Swap by swap through a minibinder for a YqcC family protein

The target was a YqcC family protein from Pseudoalteromonas xiamenensis, possibly just one domain of it. The site was mostly helical, centred on a helix near the N-terminus where exposed hydrophobic side chains sit between acidic ones.

Target sequence: MQNRHELVADLLVALQLAMHEENLWQSEPLSHSAYHSSAPFCCDTMTFGQWLQFVFIPKMNELINSQQALPSQLSLLPMLEMSYPNSQRLSSVYGVITRLDALFTK

Starting binder, 69 residues: MSEKAKEFKKTLKSIIEWAKKKGMSSDLIELYEDIFENVSDEELEEAIKENKGSLADANLALVERAKRR

Predicted complex (target, then binder):
Amino acid sequence: MQNRHELVADLLVALQLAMHEENLWQSEPLSHSAYHSSAPFCCDTMTFGQWLQFVFIPKMNELINSQQALPSQLSLLPMLEMSYPNSQRLSSVYGVITRLDALFTK
Amino acid sequence: MSEKAKEFKKTLKSIIEWAKKKGMSSDLIELYEDIFENVSDEELEEAIKENKGSLADANLALVERAKRR
């Protein structure tokens, strides 16, 4: 768990770098209503990139910083592929998400 | 210094500043500040080239180096 927390923390910084590099990181905040969703990945109110930036990364960093348990299961890659079907331009994000998913697959 | 190396430093600085606002652990912040402040232009360019232009992979390589020290 401690080694996995450290690995995930490093991958989250790498993900942020990749998202900046691939133009998925936005400067504008979301509306408060965007966070009111019961759908998976907030898919009715956010793009997957917005969900990564505004929900996933902050939550994971919070868990790591407070030494709480990370989710027992996580599968981001299918959602990435569904959200960005021409993902060859997102190869850096794809690579980091593949590494993240591997840490949560047994 | 290449445009990719300039982008790396600009982006990493933004990430560190964001992380401080979100209360990231002091050990992690120190690691990334060490990379930002102490990696030479030559080391950064080499890491980027070795990782096929990927800033994310270059970062992971530089972090691994820093942890070995």
């Amino acid at each position: 768990m401690q080694n996995r927390h450290e690995l995930v923390a490093d991958l989250l910084v790498a993900l942020q770098l990749a998202m900046h590099e691939e133009n998925l990181w936005q400067s504008e905040p979301l509306s408060h209503s965007a966070y009111h969703s019961s759908a998976p990945f907030c898919c009715d109110t956010m793009t997957f990139g917005q969900w990564l930036q505004f929900v996933f990364i902050p939550k994971m960093n919070e868990l790591i910083n407070s030494q709480q348990a990370l989710p027992s299961q996580l599968s981001l890659l299918p959602m990435l592929e569904m959200s960005y079907p021409n993902s060859q331009r997102l190869s850096s994000v794809y690579g980091v998400i593949t590494r993240l998913d591997a840490l949560f697959t047994k | 210094m290449s445009e990719k190396a300039k982008e790396f430093k600009k982006t990493l600085k933004s990430i560190i500043e964001w992380a401080k606002k979100k209360g990231m652990s002091s050990d992690l912040i120190e690691l990334y500040e060490d990379i930002f402040e102490n990696v030479s232009d030559e080391e950064l360019e080499e890491a980027i080239k070795e990782n096929k232009g990927s800033l994310a992979d270059a970062n992971l390589a530089l972090v691994e180096r820093a942890k070995r020290r």

All structures and outcomes here were predicted by a model, and none has been checked experimentally. Swaps are always in the binder, and target residues are labelled as such.

1. The first variant combined G23→Y in a loop with L55→H and L60→D in helix 4. G23's backbone had hydrogen-bonded to target N65, L55 had rested against target E21, and L60 had covered target D10, L11 and A14. The variant was predicted to associate far less readily than the starting design and was dropped. It had no reliable docked position. Putting an aspartate beside target D10 plausibly traded hydrophobic contact for repulsion, though the other swaps may have contributed.

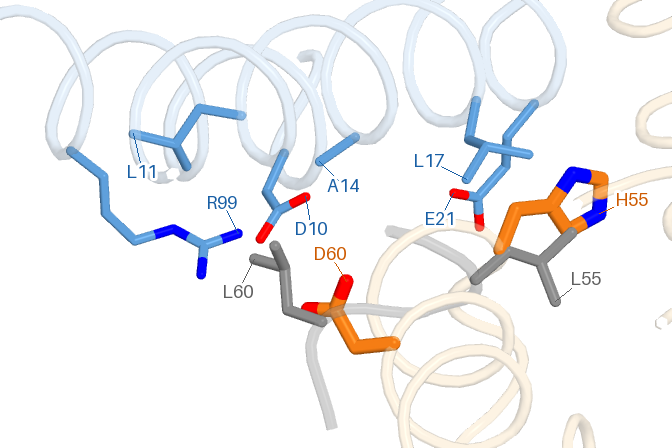
L60→D and L55→H near target D10, L11, A14 and E21, with old side chains gray, new ones orange and target residues blue. Dashes in these pictures mark polar contacts in a single prediction; the discussion ignores those that don't recur across predictions.

2. Next came L28→F and Y32→K in helix 2, with K67→R in helix 4. L28 had touched target A9, Y32 had touched target V13 and hydrogen-bonded to target D10, and K67 had formed salt bridges with target E6 and D10. Following these swaps, the binder was expected to bind more weakly, so the starting design stayed. The modelled complex was too uncertain to show which swap was responsible.

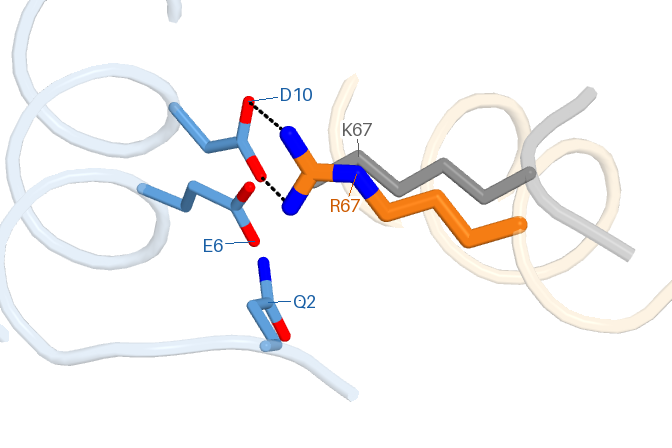
K67→R with target Q2, E6 and D10.

3. K67→R was then tried alone, replacing the lysine that paired with target E6 and D10. The predicted effect was stronger binding, and this became the best design so far. Arginine kept both salt bridges, and binder V63 gained contact with target D10. The broad guanidinium group may span two carboxylates better than lysine's amine does. This also suggested that the loss in variant 2 came from one or both helix 2 swaps.

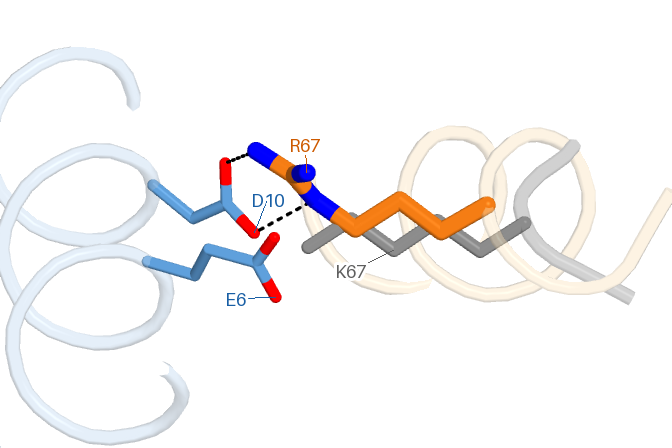
K67→R with target E6 and D10.

4. This variant carried K4→R in helix 1, G23→P and R67→I. K4 had formed a salt bridge with target E21, G23's backbone had bonded to target N65, and R67 had paired with target E6 and D10. With these introduced, computed affinity fell sharply, and the swaps were discarded. No dependable complex emerged. Isoleucine cannot form salt bridges and proline restricts the backbone, so either could have hurt.

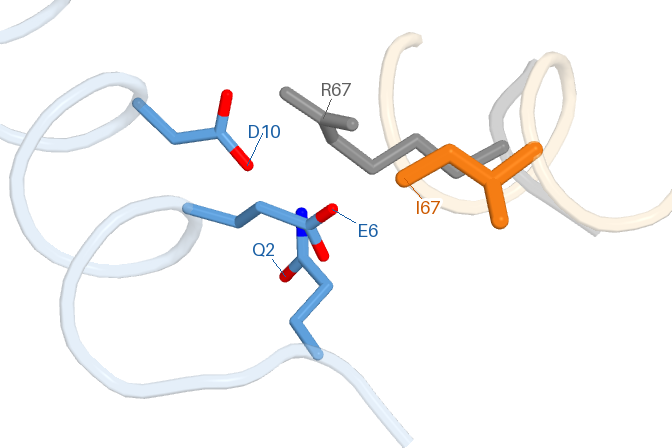
R67→I beside target Q2, E6 and D10.

5. S14→I in helix 1 and M24→L in the following loop came with L60→V and R67→E. S14 had only grazed target H20, as M24 had target V13 and N65, while L60 lay over target D10, L11 and A14 and R67 paired with target E6 and D10. The variant was predicted to associate far less readily than the best design so far and was set aside. Its placement was uncertain, but a glutamate facing two acids was a likely liability, as was shortening L60.

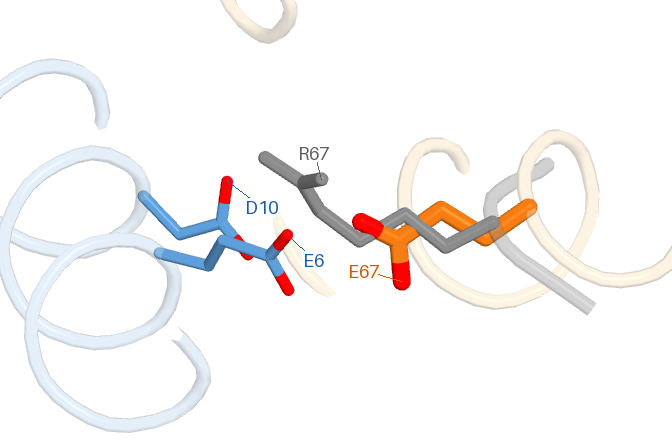
R67→E beside target E6 and D10.

6. K4→Y and I15→W in helix 1 were combined with A56→L in helix 4. K4 had paired with target E21, I15 had sat against target Q16, L17 and H20, and A56 had faced target A14. After these swaps, the binder was expected to bind much more weakly, and none was kept. It could not be docked with confidence. All three side chains grew bulkier, so crowding was a reasonable suspect, along with the lost charge at position 4.

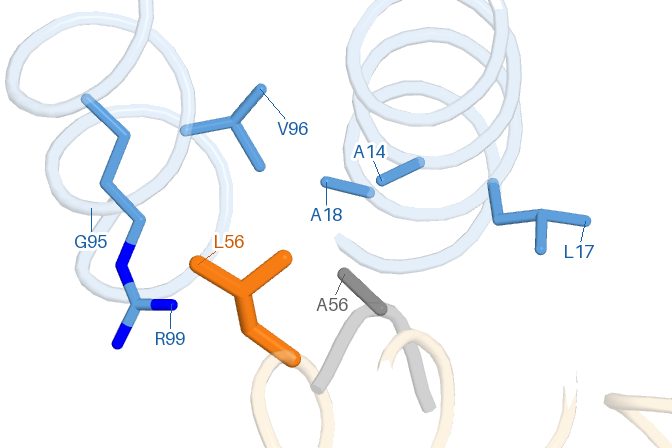
A56→L among target A14, L17, A18, V96 and R99.

7. A56→L appeared again, now with L28→I and L60→R. L28 had touched target A9, A56 target A14, and L60 target D10, L11 and A14. The predicted effect was far weaker binding, so the variant was dropped. Again there was no trustworthy arrangement to inspect. Helix 4 may lie too close to the target here to accommodate larger side chains.

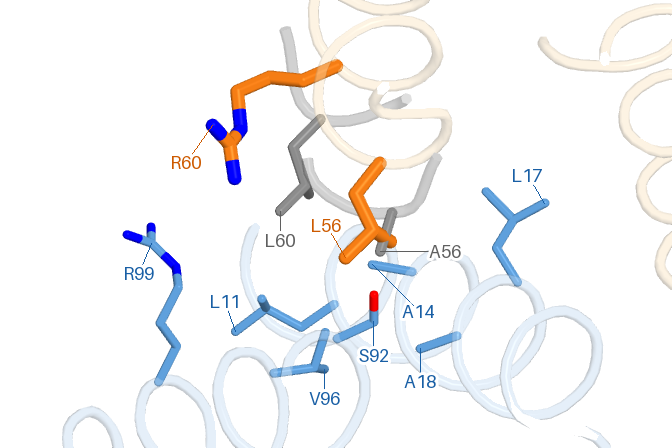
A56→L and L60→R near target L11, A14, A18, V96 and R99.

8. D57→N changed a single helix 4 residue, which had formed a salt bridge with target R99. Computed affinity held about steady, and the aspartate was retained. Asparagine made only slight contact with target R99. The salt bridge therefore seemed to add little, as is common when water competes for both charges.

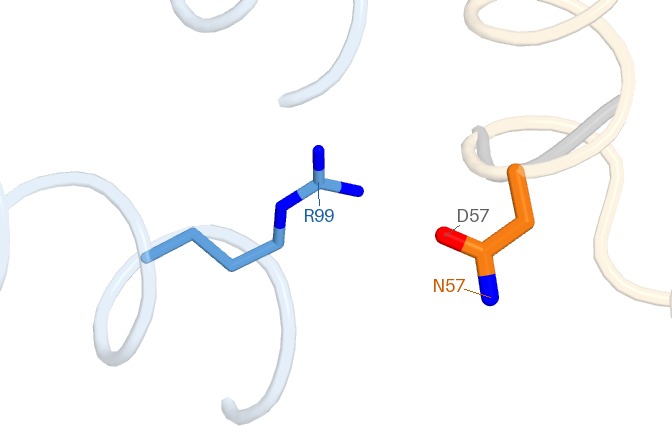
D57→N beside target R99.

9. W18→Y in helix 1 joined N59→M, L60→N and R67→H in helix 4. W18 had lain against target Q16, W25, I57 and P58, N59 against target L17, and L60 against target D10, L11 and A14, while R67 paired with target E6 and D10. The variant was predicted to associate less readily and was not kept. M59 reached target V13 as well as L17, but Y18 and N60 only skimmed the surface. H67 hydrogen-bonded to target Q2 and D10 in place of the salt bridges. The lost packing and charge pairing probably outweighed any gain.

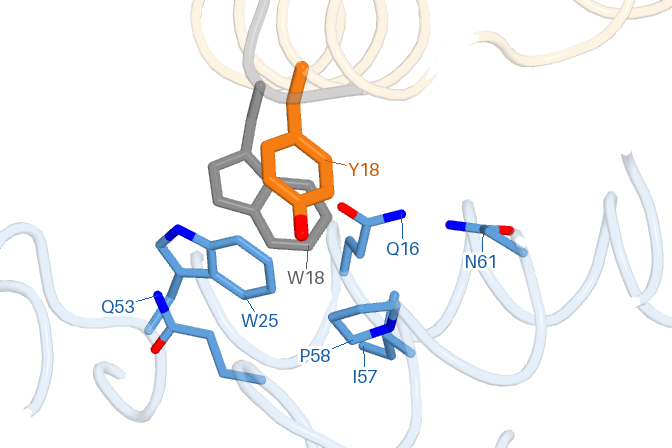
W18→Y among target Q16, W25, Q53, I57 and P58.

10. K22→E in helix 1 came with N59→Y and R68→A in helix 4. K22 had grazed target N61, N59 had touched target L17, and R68 had no stable contact. Following these swaps, the binder was expected to bind more strongly, and it became the best design so far. Y59 covered both target V13 and L17, while E22 and A68 made no lasting contact. Binder I15 shifted from target L17 and H20 to target V13, W18 left target Q16, and both W18 and M24 met target N61. An aromatic ring over two hydrophobic residues was the likeliest benefit, though it was not tested alone.

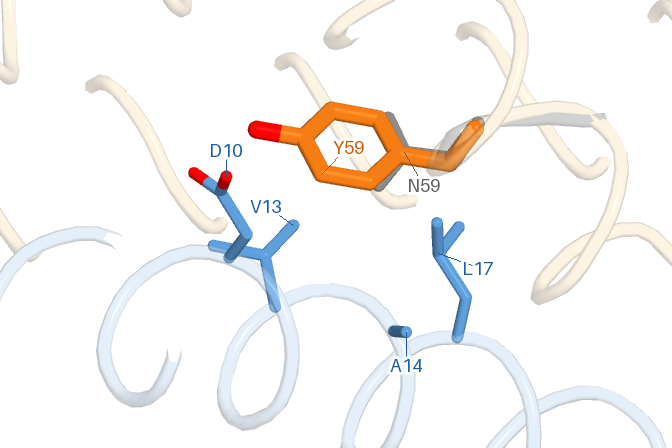
N59→Y with target D10, V13, A14 and L17.

11. The next set was I15→V, Y32→F, L60→R and R67→E. I15 had touched target V13 and Q16, Y32 target V13, and L60 target D10, L11, A14 and R99, while R67 held target Q2, E6 and D10. The predicted effect was much weaker binding, and the set was rejected. No reliable complex was obtained. E67 could have been repelled by the target's acids, and R60 would have put a charge on a partly hydrophobic patch beside target R99.

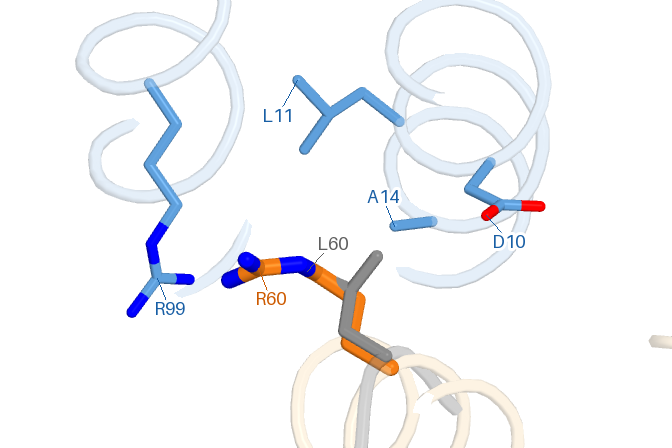
L60→R with target D10, L11, A14 and R99.

12. F8→I in helix 1 was tried with L28→W and Y59→I. F8 had rested on target L17, L28 on target A9, and Y59 on target V13 and L17. Computed affinity fell steeply, so none was carried forward. I8 lost steady contact, I59 reached only target L17, and binder S25 lost its backbone hydrogen bond to target N65. W28 touched target A9 and V13, and both it and Y32 hydrogen-bonded to target D10. Those gains may have been too little to offset removing two aromatic rings from target L17.

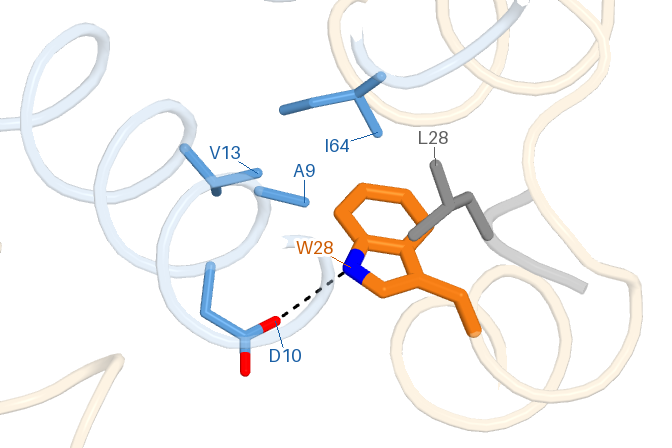
L28→W near target A9, D10, V13 and I64.

13. T11→V and W18→E in helix 1 came with E37→N in helix 2. T11 had touched target L17 and H20, W18 had touched target N61, and E37 had no stable contact. This variant was predicted to associate more readily and became the best design so far. V11 kept the same partners, E18 and N37 had no steady ones, and binder L55 gained contact with target L17. Valine resembles threonine without the hydroxyl, which may suit a leucine neighbour, but its share of the gain was not isolated.

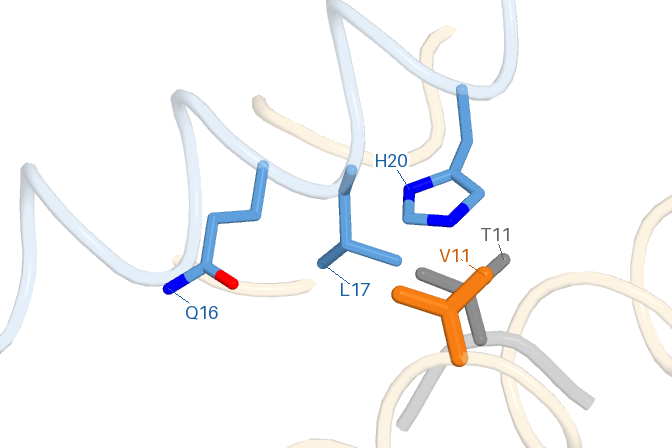
T11→V beside target Q16, L17 and H20.

14. F36→L altered a helix 2 residue with no lasting target contact. After this swap, the binder was expected to bind about as strongly as before, and F36 stayed. Leucine did not engage the target either, and presumably served the fold similarly.

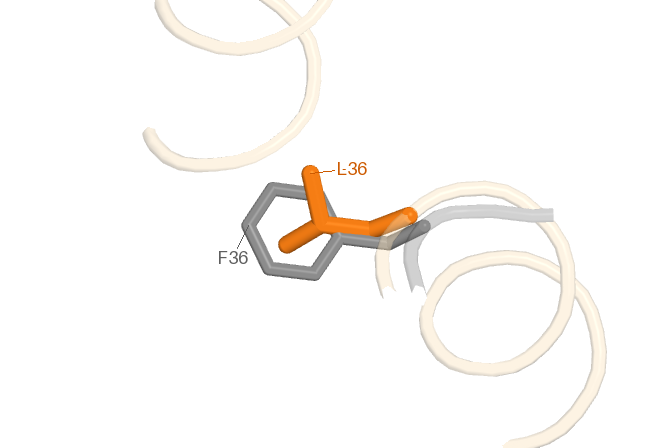
F36→L, with no target residue near enough to draw.

15. K4→R, V11→A, E22→Q and Y32→T came together. K4 had paired with target E21, V11 had touched target L17 and H20, E22 had grazed target N65, and Y32 had touched target V13. Predicted binding was neither clearly stronger nor weaker, so the best design so far stood. R4 kept the salt bridge, and Q22 hydrogen-bonded to target N61 and the backbone of target P58. T32 nearly lost target V13, while target L17 exchanged binder positions 8, 11 and 55 for 12 and 15. Gains and losses may have cancelled.

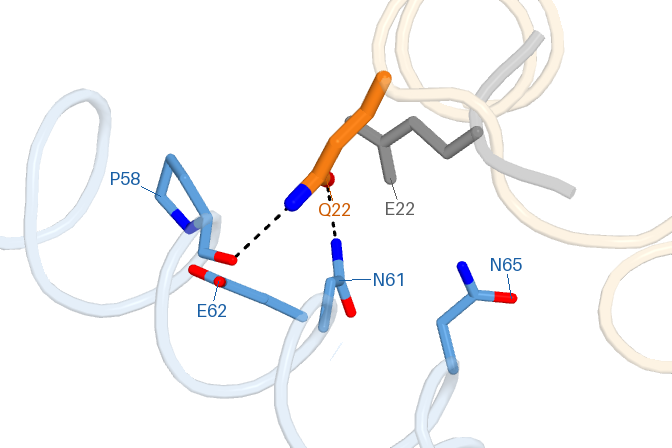
E22→Q near target P58, N61, E62 and N65.

16. V11→M and E22→T were combined with S54→Q in the loop before helix 4. V11 had touched target L17 and H20, E22 had grazed target N65, and S54 had hydrogen-bonded to target S92. Computed affinity fell, and the variant was dropped. M11 kept valine's partners, T22 had no steady contact, and Q54 bonded to target S91 while leaning on target S92. Binder F8 and L55 both lost target L17, perhaps displaced by the longer methionine, although contacts gained elsewhere blurred that explanation.

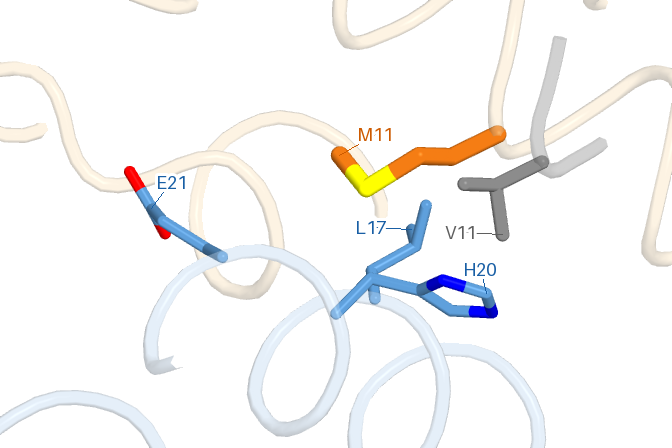
V11→M beside target L17, H20 and E21.

17. E7→L in helix 1 came with L28→Y, S54→D and, in helix 4, A61→D. E7 had brushed target H20 and E21, L28 had touched target A9, S54 had bonded to target S92, and A61 had no stable contact. The variant was predicted to associate more readily and became the best design so far. L7 settled against target H20, and Y28 spanned target E6, A9 and I64. D54 kept the hydrogen bond despite lying near the like charge of target E21, D61 stayed unengaged, and R67 lost target E6. The wider packing at 7 and 28 plausibly outweighed those costs.

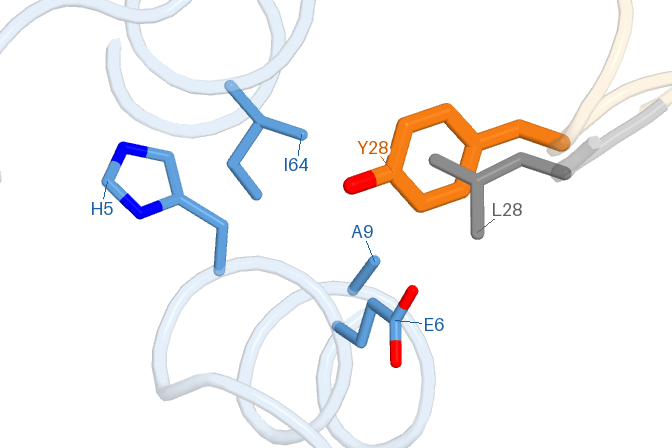
L28→Y among target H5, E6, A9 and I64.

18. Y32→N was tried with K52→G in a loop and E64→D in helix 4. Only Y32 had held a steady contact, with target V13. Following these swaps, the binder was expected to bind about as strongly as before, and they were not adopted. N32 only grazed target V13, but Y28 moved onto that residue, leaving target E6 and I64, which may have compensated.

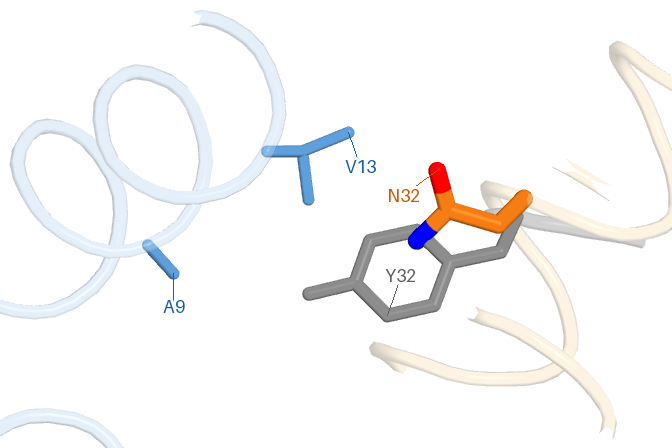
Y32→N near target A9 and V13.

The best design overall was variant 17, predicted to bind far better than the start, with a confidently modelled interface. It accumulated the swaps of variants 3, 10, 13 and 17.

Final sequence: MSEKAKLFKKVLKSIIEEAKKEGMSSDYIELYEDIFNNVSDEELEEAIKENKGDLADAYLDLVERARAR

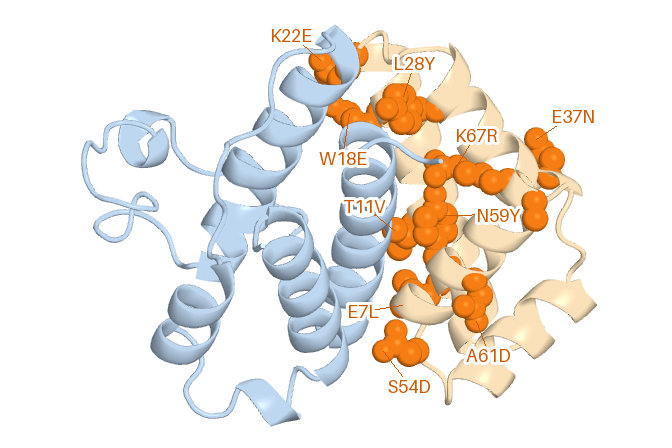
The final complex, with the target pale blue, the binder pale orange and side chains changed from the start as orange spheres.

The predictions favored hydrophobic cover along the target's first helix. Binder F8, V11, L55 and Y59 surrounded target L17, binder I15, Y32 and Y59 covered target V13, and a small A56 and an aliphatic L60 sat against target A14. Leucine at 7 and tyrosine at 28 extended that surface. At the acidic ends, the favored design placed positive side chains, K4 by target E21 and R67 by target D10. Arginine at 67 was the only gain shown by a single swap.

The predictions argued against replacing L60, enlarging A56, removing the positive charge at 67, or losing the rings at 8 and 59 together, though each warning came from combined swaps. Binder positions 36 and 57 tolerated conservative changes, and Y32 could give way to small polar residues in the combinations tried.